# Side-chain replacements in a strand-pairing minibinder

A phenylalanine on one of the target's helices lies beside an open strand edge, offering a binder nonpolar surface next to backbone hydrogen bonds. The target is an N-acetylneuraminic acid synthase N-terminal domain-containing protein, and the binder has 77 residues.

Target sequence: MEAFSPVCHKAASASLTDEALLRKLNSTGRPVILSTGMSTLAEICHAVSLIEPSRLLIAHSTSSYLCAPDELNLQMIDTLRREFDVPIGYSGHEVGLQTTVAAVALGASFIERHITLDRALWGSDQAASVEPQGFIRLVRDIRIVEKAMGDGIKRVYDSEVPVRNKLRRKPNAWA

Starting binder: MSEQEKAMKKIEELHKKGKIFGLRKFKKDENGNLVLAEFIAFIPRSEKAFELLKYIVIQAFEDDYYYEIVLDESLLN

That phenylalanine, F135, touches binder I20, A41 and I43. The binder's second strand pairs with target I111, R113 and I115, while its second helix covers target L57, P87 and F110. Each variant in this ranked series is made from the running best, initially the starting binder. All structures and effects on binding are computed predictions, not measurements.

## Step 1: F39Q and P44Q

In the F39Q/P44Q variant, predicted recognition of the target is about equal to that of the running best. Glutamine keeps the phenylalanine's backbone hydrogen bond and packing with target I115, suggesting that this strand position needs no ring. Binder residue 44 only grazes the target in either form. The starting binder stays.

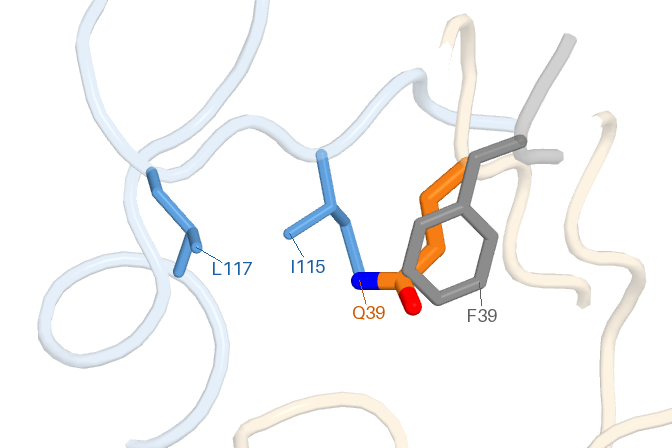
F39Q beside target I115 and L117, with the old side chain gray, the new one orange and target residues blue. Here and below, any dashes link polar atoms that lie close in one sampled model; only those that persist from model to model count as bonds in the text.

## Step 2: K19L, F39Y and A49R

The predicted affinity conferred by K19L, F39Y and A49R trails that of the running best, and no reliable pose emerges. Beforehand, binder K19 brushes target R143, F39 rests on target I115, and A49 fits against target P87, S109 and F110. Arginine may crowd the alanine's site, although its effect is not isolated.

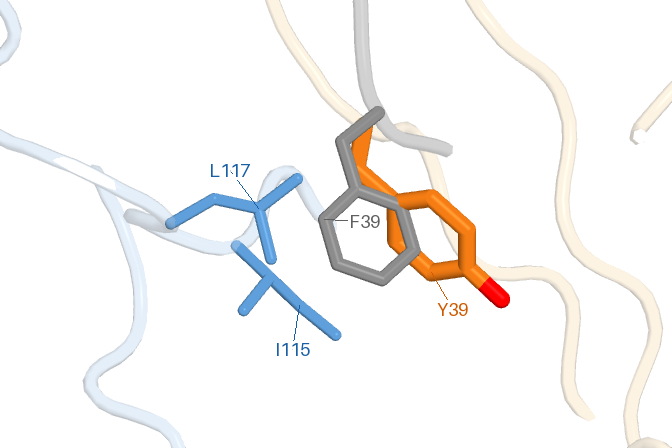
F39Y with target I115 and L117.

## Step 3: F39I, A41G and I43D

In comparison to the running best, the binder carrying F39I, A41G and I43D shows a large loss of predicted affinity. All three positions pair with the target strand, and the variant cannot be placed with confidence. A plausible cause is the charge of aspartate where binder I43 lay among nonpolar target I111, F135 and V139.

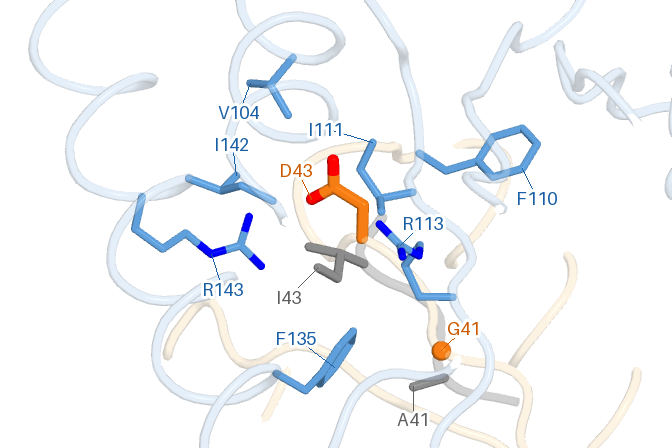
I43D and A41G laid onto the earlier pose, near target I111, R113 and F135.

## Step 4: G22L and F39I

In the G22L/F39I variant, modelled recognition is greatly improved, making it the running best. Isoleucine, a good strand former, retains the backbone bond and packing with target I115, while L22, on the binder's first strand, makes no lasting contact. The pose shifts, bringing the binder's first helix against target L117, P132 and Q133 and breaking the bond from binder G18 to target R143. Neither replacement can take sole credit.

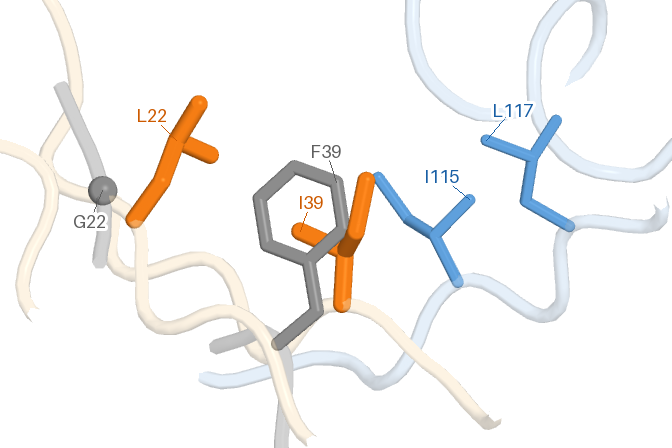
F39I and G22L with target I115 and L117.

## Step 5: A41E and L52I

The computed affinity conferred by A41E and L52I falls far below that of the running best, with no dependable pose. Glutamate would put a charge where alanine meets target I115 and F135. Isoleucine may also fit less well than the helical leucine against target P31, R55 and L57.

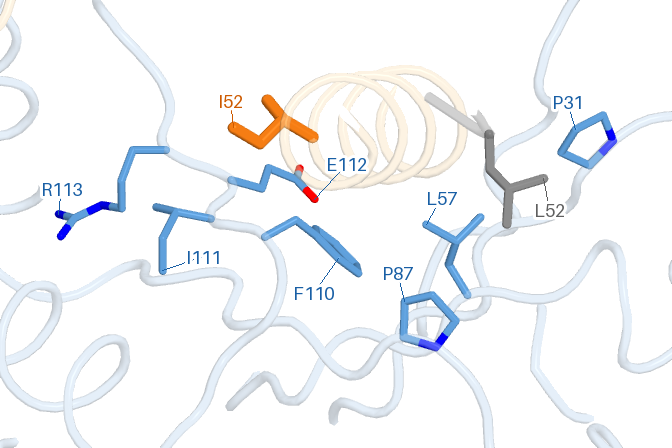
L52I laid onto the earlier pose, near target P31, L57 and P87.

## Step 6: R24K, A41M and A49L

Compared with the running best, the binder carrying R24K, A41M and A49L shows a large predicted loss of affinity, and its placement is uncertain. Binder R24 has no regular target partner, but A41 faces target I115 and F135, and A49 faces target F110. Both alanines give way to nonpolar residues, so bulk is the likelier problem.

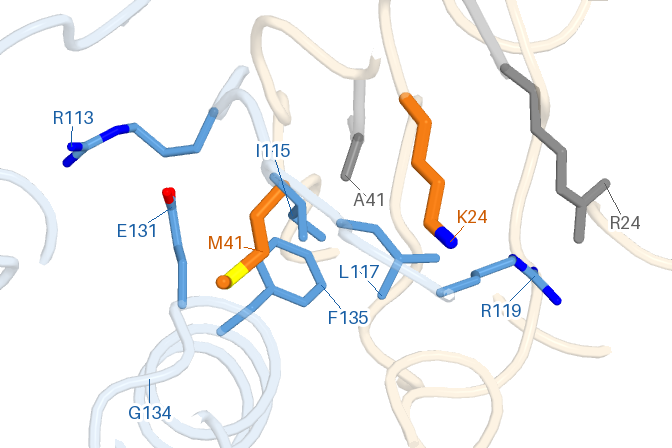
A41M and R24K laid onto the earlier pose, with target R113, I115 and F135.

## Step 7: I11W

In the I11W variant, predicted recognition is poorer than in the running best. Isoleucine on the binder's first helix touches target P132, F135 and I136, whereas tryptophan holds no steady contact. The broad indole ring apparently cannot use the same space.

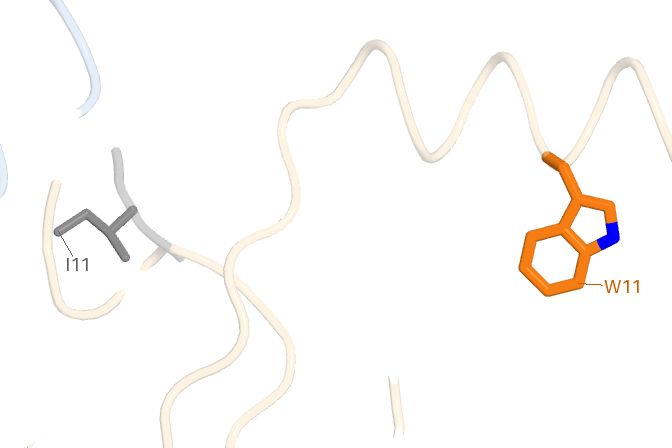
I11W, with the old binder laid onto the new pose and no target residue close enough to draw.

## Step 8: I20P, A41G and L71S

The predicted affinity conferred by I20P, A41G and L71S exceeds that of the running best, and all three are carried forward. Proline in the binder's loop keeps target F135 and adds V139. Glycine gives up alanine's packing but preserves the backbone bond to target R113, while binder residue 71 still has no steady partner.

The pose shifts: binder L22 reaches target I115 and F135, binder G18 regains target R143, and binder A7 and M8 lose their contacts. Removing the alanine methyl may make room for L22.

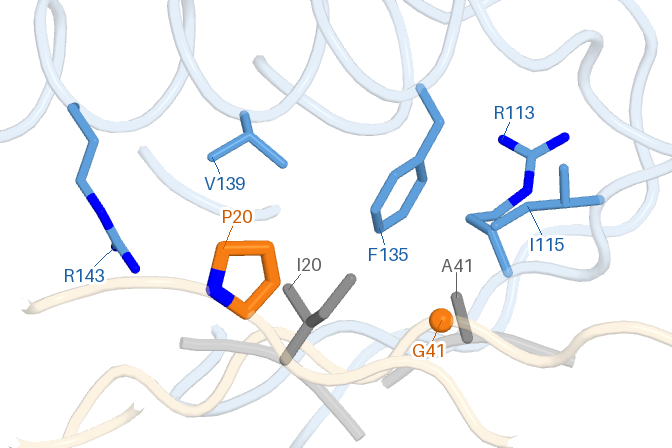
A41G and I20P with target R113, I115, F135 and V139.

## Step 9: L22K, I39V and I40H

Relative to the running best, the binder carrying L22K, I39V and I40H shows a loss of computed affinity. Valine keeps isoleucine's contacts, and histidine hydrogen-bonds to target E112. Lysine still touches target I115 and F135, but its charge may suit them less well than leucine does. Binder D72 also leaves target F135.

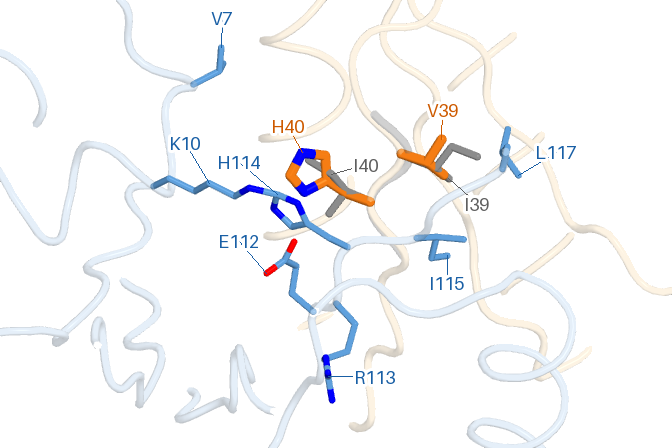
I39V and I40H with target E112, H114, I115 and L117.

## Step 10: I39S, G41Y and A49Y

In the I39S/G41Y/A49Y variant, modelled recognition is poorer than in the running best. Serine loses the backbone bond to target I115, and binder Y41 pairs with target I111 instead of R113. The strand seems to slip out of register, perhaps to accommodate the ring. A new hydrogen bond from binder Y49 to the backbone of target S109 does not rescue the variant.

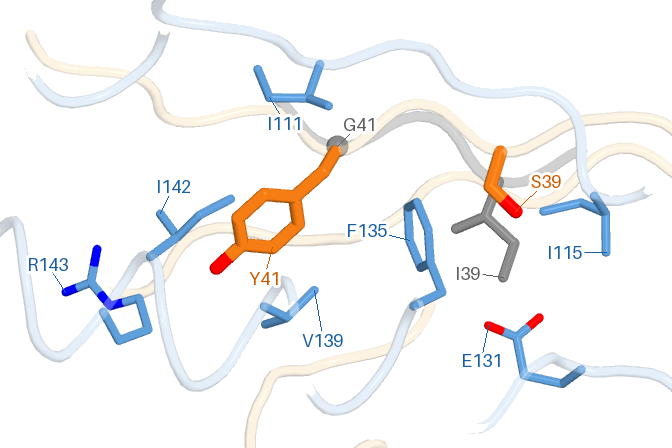
G41Y and I39S near target I111, I115 and F135, with the old binder laid onto the new pose.

## Step 11: A49M and D72R

The expected affinity conferred by A49M and D72R trails far behind that of the running best. Methionine reaches target L57 and P87, but binder K48 and L52 both lose P87, as though the longer side chain displaces its neighbours. On the binder's third helix, arginine keeps target I136 and loses F135. Either replacement could be responsible.

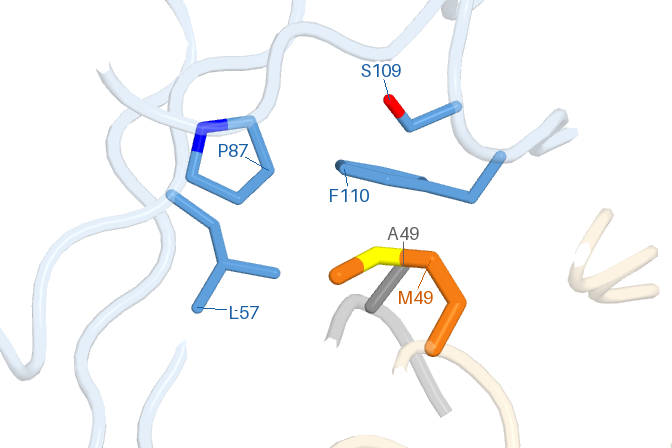
A49M among target L57, P87, S109 and F110.

## Step 12: L53Y

In comparison to the running best, the binder carrying L53Y shows a large loss of predicted affinity. Leucine on the second helix lies against target L57 and F110, whereas tyrosine meets target I33 instead. Binder L22, I40 and D72 also lose contacts, suggesting that a poor fit here disturbs distant packing.

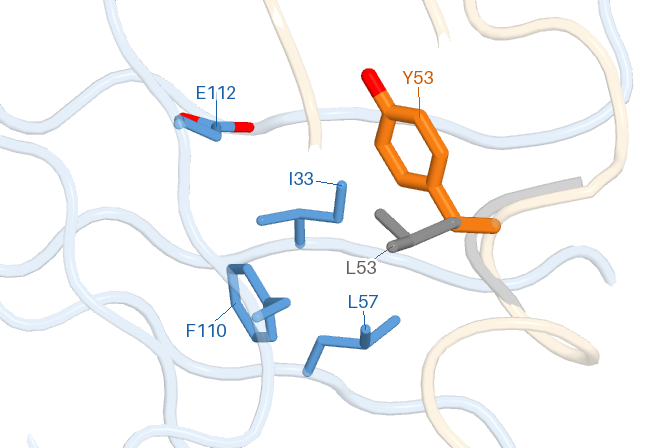
L53Y with target I33, L57 and F110.

## Step 13: E38F and G41Y

In the E38F/G41Y variant, predicted recognition is far poorer than in the running best. Phenylalanine forfeits glutamate's hydrogen bond to target H114, and tyrosine loses glycine's backbone bond to target R113. Both rings merely skim the target in a shifted pose, consistent with bulk obstructing strand pairing.

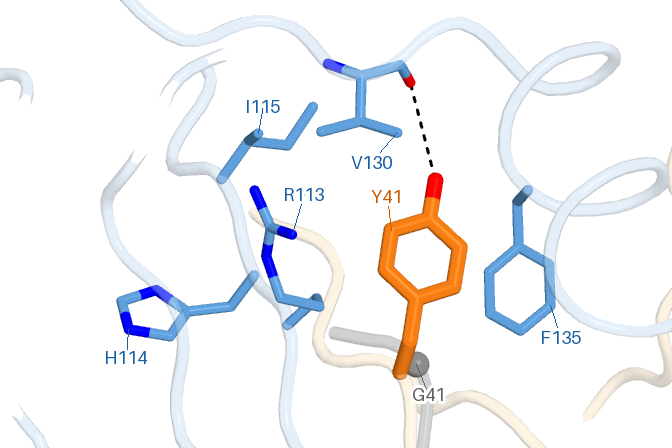
G41Y near target R113, H114, I115 and F135.

## Step 14: F42I and L75E

The modelled affinity conferred by F42I and L75E trails that of the running best. Binder residue 42 no longer rests on target E112. Glutamate on the third helix abandons leucine's contacts with target I115, P132 and F135, a nonpolar patch that probably disfavors a carboxylate.

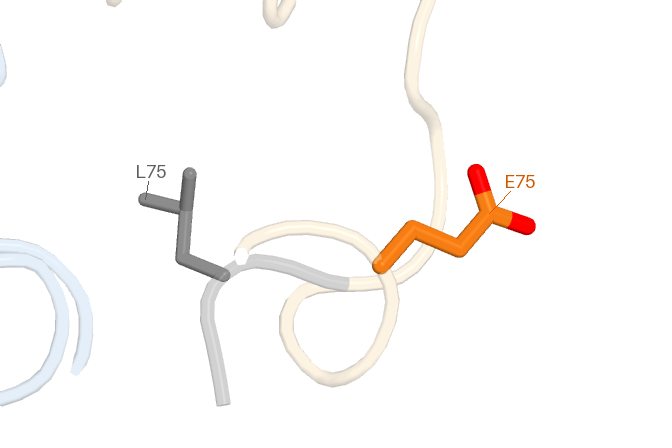
L75E, with the old binder laid onto the new pose and no target residue near enough to show.

## Step 15: A37I

Compared with the running best, the binder carrying A37I shows a large gain in predicted affinity and takes its place. Neither side chain touches the target consistently, although neighbouring binder E38 gains packing against target H114. Isoleucine may steady the second strand, but the contacts do not explain the size of the gain.

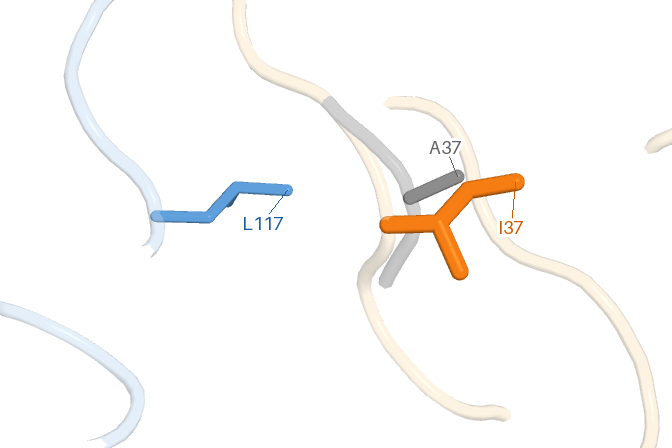
A37I with target L117.

## Step 16: K25L, L53V and L76W

In the K25L/L53V/L76W variant, computed recognition is far poorer than in the running best. Binder residue 25 remains without a steady partner. Valine, perhaps too short, loses target L57 and F110, and tryptophan keeps target I136 but not Q133. The pose shifts, and the salt bridge from binder E62 to target R30 disappears.

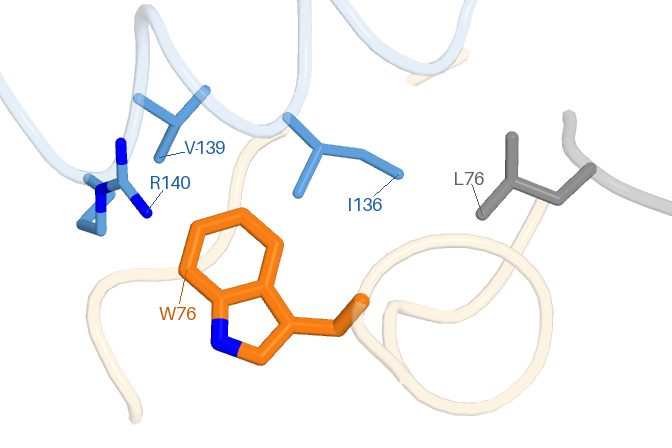
L76W near target I136, V139 and R140, with the old binder laid onto the new pose.

## What the target asks of a binder

The overall best is the step 15 variant, carrying I20P, G22L, A37I, F39I, A41G and L71S. It ranks far above the start, with a confidently predicted interface.

Final binder: MSEQEKAMKKIEELHKKGKPFLLRKFKKDENGNLVLIEIIGFIPRSEKAFELLKYIVIQAFEDDYYYEIVSDESLLN

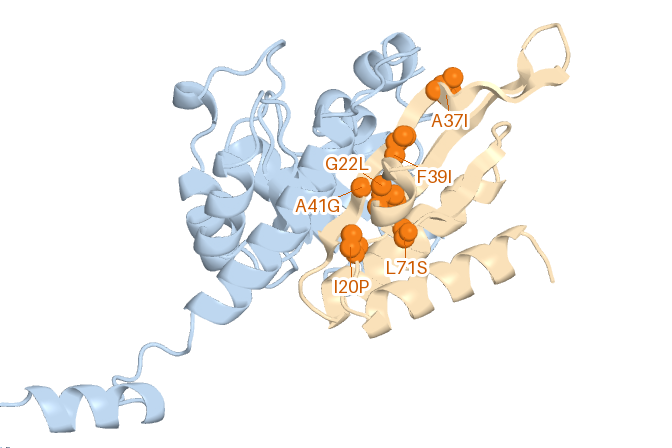
The final complex, with the target pale blue, the binder pale orange and side chains that differ from the start as orange spheres.

The predictions favor a binder strand paired through positions 39, 41 and 43 with target I115, R113 and I111. They favor isoleucine at 37, accept it at 39 and 43, and point to a very small residue at 41. Around target F135, they favor nonpolar side chains of moderate size, such as binder P20, L22 and I43.

On the binder's second helix, the preferred residues are alanine at 49 and leucine at 53, both against target F110. Binder R45 and E62 form salt bridges with target E146 and R30, though no variant tests them.

Tryptophan at binder position 11 and tyrosine at 53 are each disfavored on their own. Bulk at 41 or 49, and charge at 22, 41, 43 or 75, also appear best avoided, although those predictions come from combined replacements.